User: What surface does this antibody Fv cover on its target, the bacterial UPF0735 ACT domain-containing protein BWY81_01185?

Target: MLKDYLIVEKSALPDYFLKVVEARRLLESGAVQQVSNVCEQVGISRSTYYKYKDKVIEPSKLPVGRKAVLLLMLNHESGVLSKVLNRLSGFGVNILTITQSLPIHDRASVTISMDISELNDSLEALLTSLEEAPGVEMLKLVAVE

Starting binder: VH: EVQLQQSGAELVKPGASVKLSCTASGFTFTSYVIHWVKQRPEQGLEWIGRINPRTGRAKYDPKFQGKATITADTSSNSAYLQLSSLTSEDTAVYYCSRPDGGPFFHYWGQGTLVTVSA VL: DIQMTQSPSSLSASLGGKVTITCKASQDIDDLLAWYQHKPGKGPRLLIHYASTLAPGIPSRFSGSGSGRDYSFSISNLEPEDIATYYCLQFLQGFTFGGGTKLEIK

This is the structural model for those sequences.
């Protein structure tokens, strides 16, 4: 799975890889609806787009592992952690461990390890939903295995 | 634009099997799960299950374990729902769906009617 | 298993009027609830997610509210295009639709 990939700094890549990623993002967002139009806009051929569209992966869309670890900074308010856990449940996550630090300056760090093998959506959608949840001040994806 | 194009209506006999298709366009197929939902006339909507096209891993509602088999083919950008040992209870419209912005169903196919008749 | 009890099963209302549909969950679902519109021959249409947030492109005459186990959905200024069946969906644990509400315009 990940053994078929290399991690490469963007500056070392041919420019058309970056344009493929931009084209895919525009199509996925709905800003452009046709592949021919998006390819013209970013400056690549349709054959280049189709050749690489599933091979150049943004970090937030890396191939699924079975486990992930999140680090969160939460407001020290009643119910914030429970809302986070409920959102994880909605995405079909199985929570394995929860570690919460002693609160400092009305904030607590929380580390959650979880099984993500049966997600009901993408990992990107999960992370975005948690970042938008009330009382979540920081979210970091620490590991995916 | 995101589109889910479903296969045509099916008329099948009790005891047989049927395989329905859902072909995706306008998004990266391997980046999203595909859900299947059953709608019976006058009875409403039921979630059947979903598949992750990248891993090939499917998950089912317990009521559909043994009835439904969900697969995906990344070369054709298609998800499939196979229904086995058909009975009159399987007469329904079947939808495929993709989430967006949360685990709930956002984009829907047009539906495929399956009619099970002797 | 979370059960969803949706009421009423059918409604009749006048153009320009307002209707309200309710869903009650068998347990607290923490606003993990969506509302759908379904017309024959088409796939369902997402109207509201997370109990009260309008989906993109949905007119503000649609609204959702509630918390815990008890949720409401309203349509104001009813238009002919609103003739449909409406469903709630809980997504806290698996997915459970309410029984649906058929809306007719008299």
């Amino acid at each position: 799975m990940l053994k078929d990939y290399l991690i490469v700094e963007k500056s070392a890549l041919p420019d058309y890889f970056l344009k493929v990623v931009e084209a895919r993002r525009l199509l996925e967002s709905g800003a452009v609806q046709q592949v021919s139009n998006v390819c013209e806009q970013v400056g690549i051929s349709r054959s280049t787009y189709y050749k690489y569209k599933d091979k150049v992966i943004e970090p937030s869309k890396l191939p699924v592992g079975r486990k992930a670890v999140l680090l969160l900074m939460l407001n020290h308010e009643s119910g914030v952690l429970s809302k986070v856990l409920n959102r994880l449940s909605g995405f079909g996550v199985n929570i394995l461990t929860i570690t919460q630090s002693l609160p400092i300056h009305d904030r607590a760090s929380v580390t959650i390890s979880m099984d993500i093998s049966e997600l009901n959506d993408s990992l990107e959608a999960l992370l975005t939903s948690l970042e938008e949840a009330p009382g979540v001040e920081m979210l970091k994806l620490v590991a995916v295995e | 634009e995101v589109q889910l194009q479903q296969s045509g209506a099916e008329l099948v006999k009790p005891g047989a099997s049927v395989k329905l298709s859902c072909t995706a366009s306008g998004f990266t197929f391997t980046s999203y799960v595909i859900h299947w939902v059953k709608q019976r006339p006058e009875q409403g909507l039921e979630w059947i299950g979903r598949i992750n096209p990248r891993t090939g891993r499917a998950k089912y509602d317990p009521k559909f374990q043994g009835k439904a088999t969900i697969t995906a083919d990344t070369s054709s950008n298609s998800a499939y729902l196979q229904l086995s040992s058909l009975t009159s209870e399987d007469t329904a419209v079947y939808y495929c769906s993709r989430p967006d912005g949360g685990p709930f169903f956002h984009y829907w196919g047009q539906g495929t009617l399956v009619t099970v008749s002797a | 298993d979370i059960q969803m009890t949706q009421s009423p099963s059918s409604l009749s209302a006048s153009l320009g009027g307002k209707v309200t549909i309710t869903c009650k969950a068998s347990q607290d679902i923490d606003d993990l609830l969506a509302w759908y519109q379904h017309k024959p021959g088409k796939g369902p249409r997402l109207l509201i997610h997370y109990a009260s947030t309008l989906a993109p492109g949905i007119p503000s005459r649609f609204s959702g509210s509630g918390s815990g186990r008890d949720y409401s959905f309203s349509i104001s200024n009813l238009e002919p295009e609103d003739i449909a069946t409406y469903y709630c969906l809980q997504f806290l644990q698996g997915f459970t639709f309410g029984g649906g509400t058929k809306l007719e315009i008299k």

Reply: It covers a helical patch and a neighbouring loop. The light chain lies mainly along the target helix from Lys83 to Gly90, while the heavy chain meets the target loop from Ser117 to Asp121. Numbering is sequential along each chain. Every structure and outcome here is predicted, and none is measured.

User: Which way does binding move with light Phe95 to Pro?

Reply: Sharply downward, in the prediction. Light Phe95, in CDR-L3, rests against target Asn120, and with proline the binder cannot be placed reliably. Proline removes the aromatic ring and restricts the backbone, and either could be responsible. The starting design remains the incumbent, the best so far.

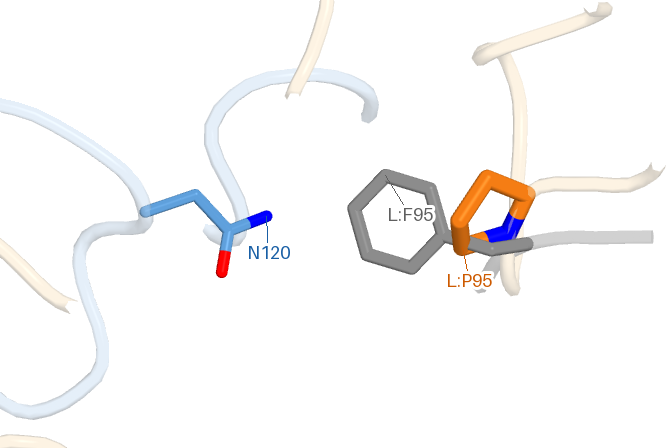
Light Phe95 to Pro near target Asn120, with the old side chain gray, the new one orange and the target blue. Dashes in these pictures mark polar contacts in a single prediction; the text counts only contacts that most of the models share.

User: Is binding enhanced by light Leu92 to Thr?

Reply: No, predicted binding is diminished. This CDR-L3 leucine touches target Asn86, and its backbone hydrogen-bonds to target Ser89 and Gly90. The threonine candidate has no dependable pose, though its shorter, more polar side chain may fit the helix less well. Leucine stays.

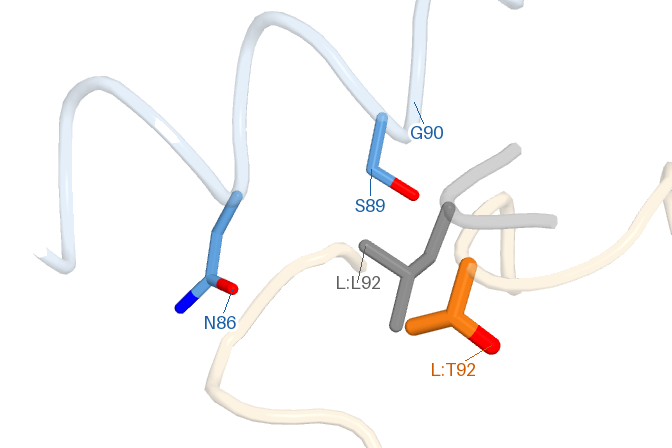
Light Leu92 to Thr beside target Asn86, Ser89 and Gly90.

User: Take heavy Arg50 to Ile. Gain, loss or no real change?

Reply: A predicted gain, making this the incumbent. The CDR-H2 arginine hydrogen-bonds to the backbone of target Glu118 and Leu119. Isoleucine instead sits against target Asn120, while heavy Lys59 forms hydrogen bonds to that residue and the Glu118 backbone. Heavy Ser31 also meets target Lys61, although heavy Pro103 leaves target Gly90 and Phe91, and light Leu92 loses its Gly90 bond. A compact hydrophobic residue may fit better here, leaving the polar work to the lysine.

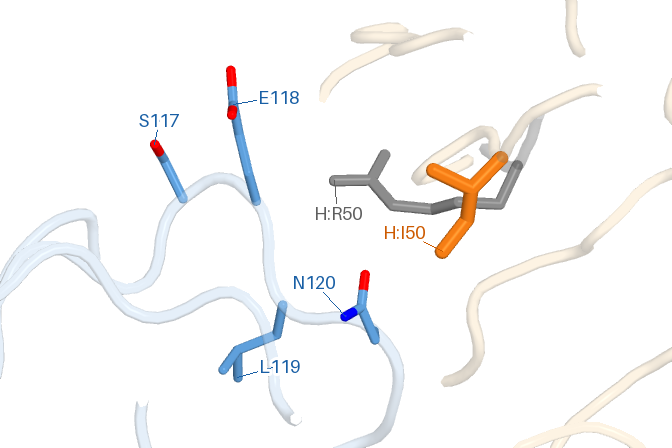
Heavy Arg50 to Ile beside target Ser117 through Asn120.

User: Would heavy Arg54 to Met bind better or worse than the incumbent?

Reply: Better, as modelled, and it is carried forward. The CDR-H2 arginine only grazes target Leu62, Pro63 and Val64, and methionine finds no lasting contact in this candidate. Heavy Thr28 loses a hydrogen bond to target Glu28, and heavy Ser31 leaves target Lys61. These contacts do not explain the improvement.

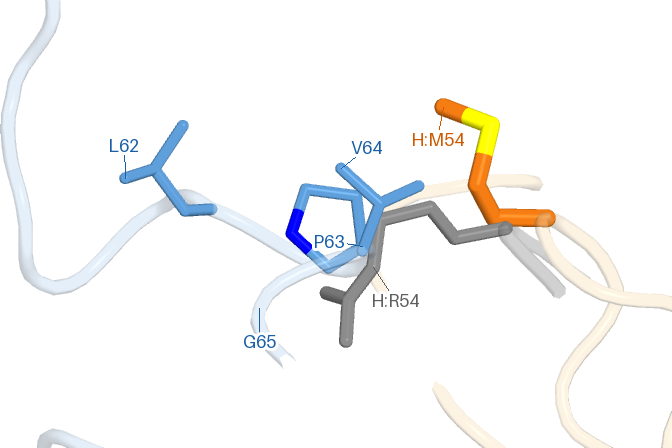
Heavy Arg54 to Met near target Leu62 through Gly65.

User: Does heavy Ile50 to Val help, hurt or come out neutral?

Reply: It is predicted to be neutral, so isoleucine stays. Valine, one carbon smaller, hardly reaches target Asn120. New contacts may compensate: heavy Val33 meets target Asn120, heavy Phe104 meets target Gly90, and the heavy Gly101 backbone bonds to target Asp121.

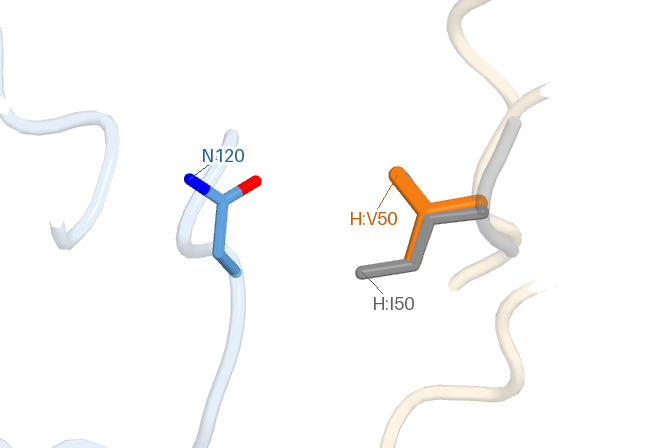
Heavy Ile50 to Val near target Asn120, with the old binder overlaid on the new pose.

User: In which direction do heavy Phe104 to Leu and light Phe95 to Leu together move binding?

Reply: Steeply downward, by prediction, and neither is kept. Heavy Phe104, in CDR-H3, lies against target Phe91, Asn120 and Asp121, and light Phe95 also meets Asn120. With two leucines, the pose is uncertain. Hydrophobicity alone may not replace the broad, flat rings, but the loss cannot be assigned to either substitution.

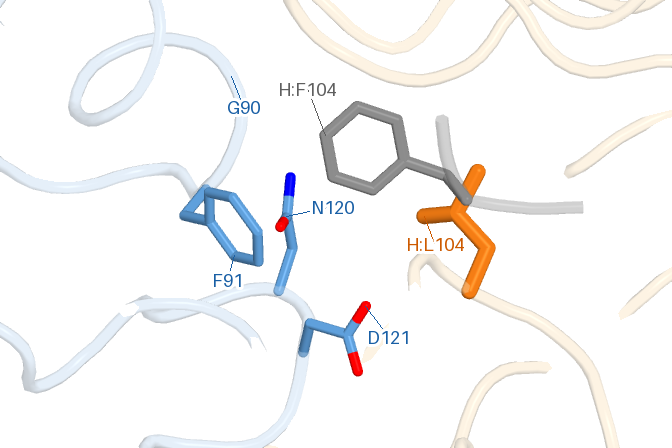
Heavy Phe104 to Leu among target Gly90, Phe91, Asn120 and Asp121.

User: Is binding enhanced by pairing heavy Asp100 to Lys with heavy Gly102 to Asp?

Reply: Yes, predicted binding is enhanced, and both CDR-H3 substitutions join the incumbent. Heavy Lys100 brushes target Asp121, where the aspartate has no stable contact. Heavy Gly102 only skims Asp121, whereas its replacement leans on target Phe91 and hydrogen-bonds to target Ser129. The heavy Gly101 backbone bonds to target Asp121, heavy Phe104 reaches target Gly90, and light Leu92 regains its Gly90 bond. The new aspartate looks important, but this pair cannot separate the two effects.

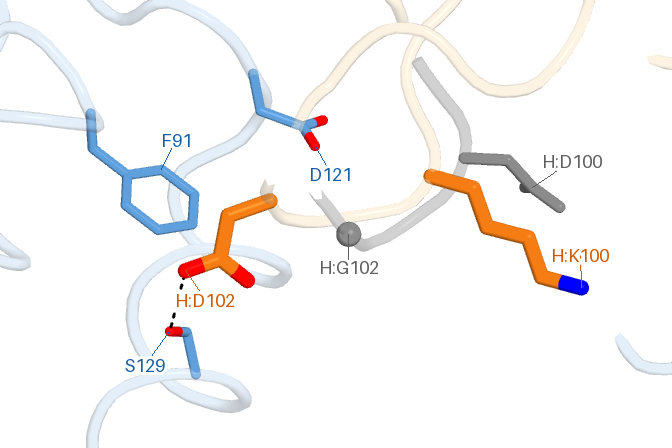
Heavy Gly102 to Asp and Asp100 to Lys near target Phe91, Asp121 and Ser129.

User: Suppose we change heavy Gly101 to Ser. Gain, loss or no real change?

Reply: A computed loss, so glycine stays. Its backbone bond to target Asp121 gives way to a faint touch on target Ala125. Heavy Asp102 loses its bond to target Ser129, and both recently gained contacts with target Gly90 disappear. Glycine may permit a loop shape that a side chain disturbs.

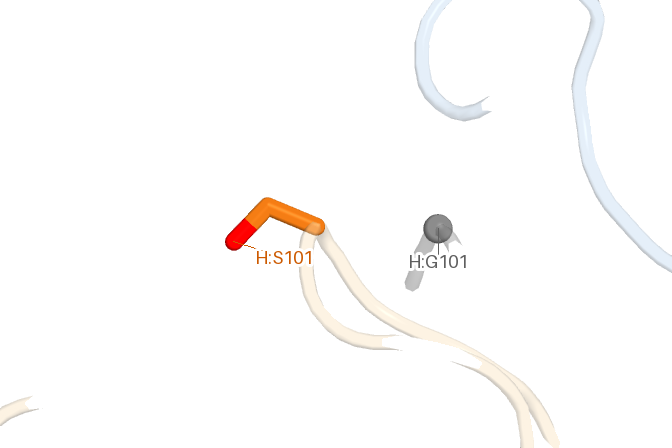
Heavy Gly101 to Ser, with the old binder overlaid on the new pose.

User: Would heavy Thr28 to His bind better or worse?

Reply: Neither, as predicted binding is about the same. This CDR-H1 threonine scarcely touches target Glu28, and histidine makes no consistent contact, so there seems little to lose. The incumbent stands.

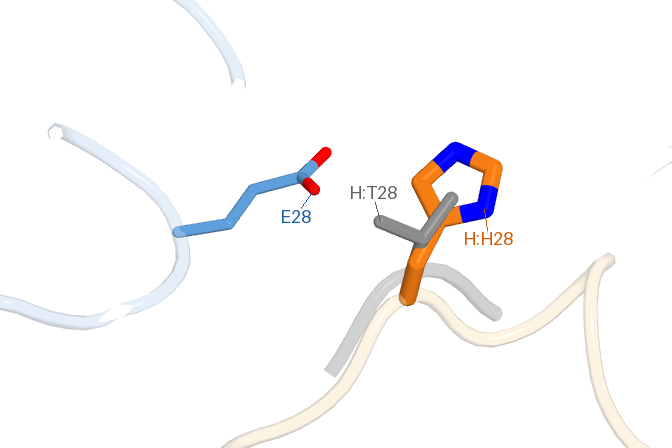
Heavy Thr28 to His near target Glu28.

User: How does heavy Asp102 to Ile rate: helpful, harmful or neutral?

Reply: Harmful, in the prediction, so aspartate stays. Isoleucine still contacts target Phe91, but its side chain cannot hydrogen-bond to target Ser129. This suggests that the polar bond contributes something packing alone does not.

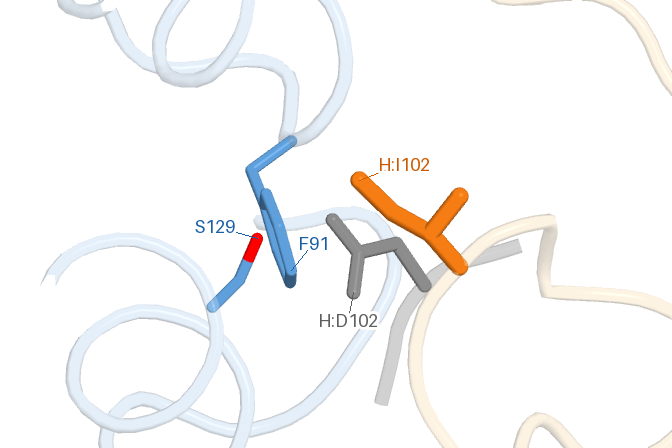
Heavy Asp102 to Ile beside target Phe91 and Ser129.

User: Which way does heavy Thr28 to Tyr move binding?

Reply: Neither way, as modelled. The larger tyrosine settles against target Glu28, which threonine only grazes, but an added contact at this edge apparently brings little benefit. Threonine is retained.

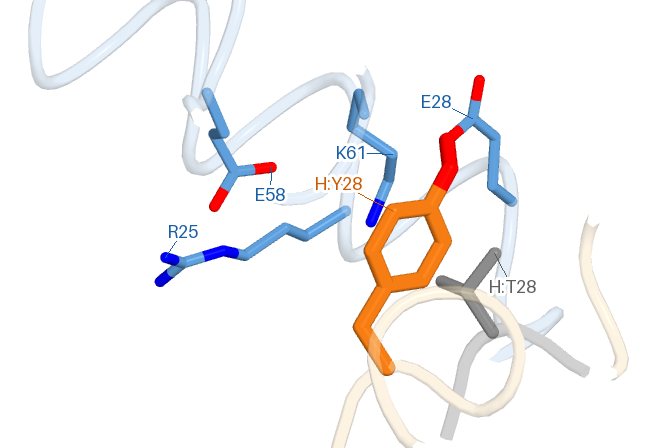
Heavy Thr28 to Tyr near target Arg25, Glu28, Glu58 and Lys61.

User: Does heavy Gly101 to Lys enhance binding?

Reply: No, it is expected to diminish it. Lysine finds no steady partner, its backbone lacks glycine's bond to target Asp121, and the pose shifts. Heavy Asp102 loses target Phe91 and Ser129, and heavy Phe104 loses target Gly90. Contacts form between heavy Pro103 and target Phe91, the heavy Phe104 backbone and target Asp121, and light Leu32 and target Arg87, apparently without compensating. Small and large replacements both fare worse, pointing to glycine's backbone freedom, and glycine stays.

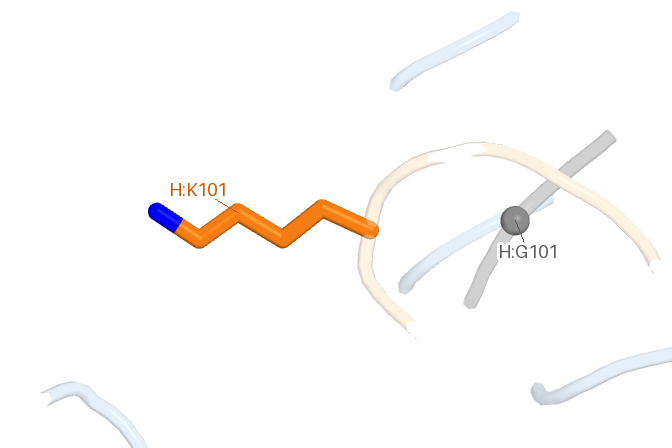
Heavy Gly101 to Lys, with the old binder overlaid on the new pose.

User: Is heavy Asp102 to Tyr a gain, a loss or no real change?

Reply: A predicted loss, and it is dropped. Tyrosine gives up target Phe91 and Ser129 for glancing contacts with target Asp121 and Ala125, and light Leu92 loses its bond to target Gly90. Tyrosine can hydrogen-bond, but is probably too long to take aspartate's place.

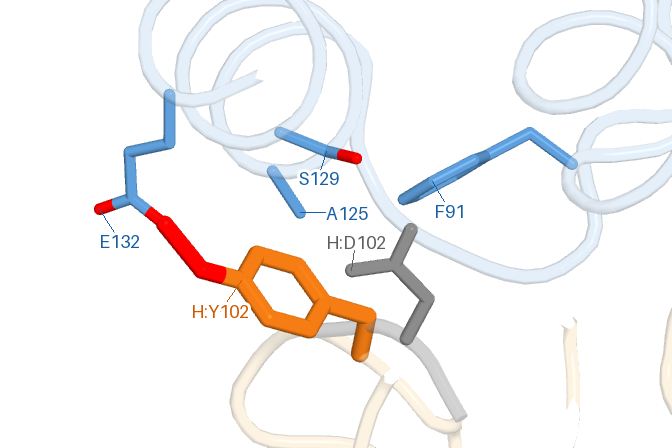
Heavy Asp102 to Tyr near target Phe91, Ala125, Ser129 and Glu132.

User: Would light Asp30 to Arg bind better or worse than the incumbent?

Reply: Worse, by prediction. This CDR-L1 aspartate forms a salt bridge with target Lys83 and both touches and hydrogen-bonds to target Asn86. Arginine preserves the Asn86 contacts but loses the bridge, and light Leu92 loses its hold on target Asn86 and Gly90. Placing a positive charge near a lysine is a likely cause. Aspartate stays.

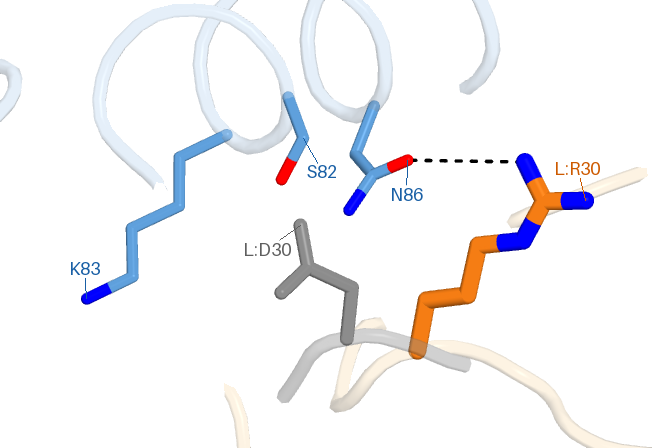
Light Asp30 to Arg beside target Ser82, Lys83 and Asn86.

User: Does light Phe95 to Trp help, hurt or make no difference?

Reply: It hurts predicted binding greatly, so phenylalanine stays. Tryptophan only skims target Asn120, where phenylalanine sits against it. Heavy Val33 gains contact with that residue, but heavy Ile50 loses it, and heavy His35 and Lys59 lose their bonds to the target backbone at Asn120 and Glu118. The larger ring probably crowds this cluster.

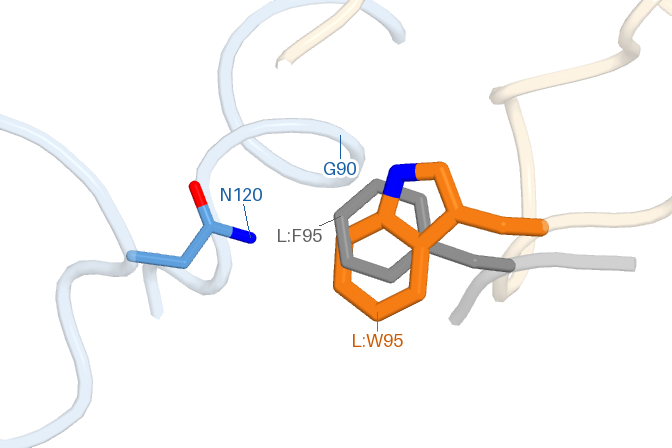
Light Phe95 to Trp near target Gly90 and Asn120.

User: Which design is best overall?

Reply: The one carrying heavy Arg50 to Ile, Arg54 to Met, Asp100 to Lys and Gly102 to Asp, with the light chain unchanged. It is predicted to bind far better than the start. Its interface is modelled with confidence, and in that model heavy Met54 does touch target Pro63.

Final binder: VH: EVQLQQSGAELVKPGASVKLSCTASGFTFTSYVIHWVKQRPEQGLEWIGIINPMTGRAKYDPKFQGKATITADTSSNSAYLQLSSLTSEDTAVYYCSRPKGDPFFHYWGQGTLVTVSA VL: DIQMTQSPSSLSASLGGKVTITCKASQDIDDLLAWYQHKPGKGPRLLIHYASTLAPGIPSRFSGSGSGRDYSFSISNLEPEDIATYYCLQFLQGFTFGGGTKLEIK

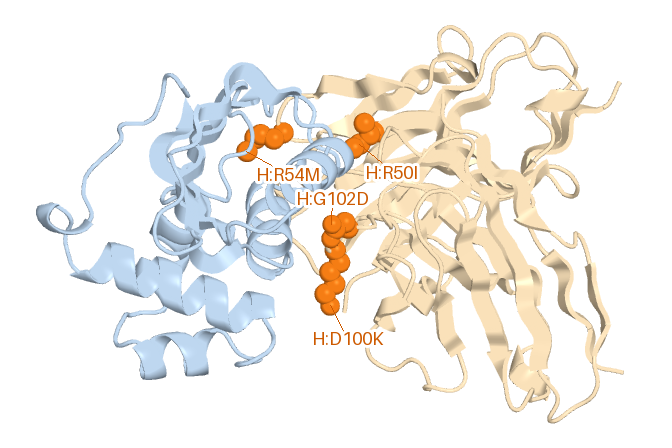
The whole final complex, with the target pale blue, the binder pale orange and the substituted side chains as orange spheres.

User: What does this target want from a binder?

Reply: The predictions favor a close fit around target Asn120: phenylalanine at light 95, isoleucine or valine at heavy 50, and probably phenylalanine at heavy 104, with heavy His35 and Lys59 bonding to the target loop's backbone. In CDR-H3, they favor flexible glycine at heavy 101 and a short hydrogen-bond acceptor, aspartate, at heavy 102 facing target Ser129. Along the helix, they favor a negative charge at light 30 opposite target Lys83, and leucine at light 92. Methionine is preferred to arginine at heavy 54, for unclear reasons, while heavy 28 is tolerant.

They argue against proline or tryptophan at light 95, replacing both phenylalanines with leucine, threonine at light 92, a side chain at heavy 101, bulky residues at heavy 102, and reversing the charge at light 30.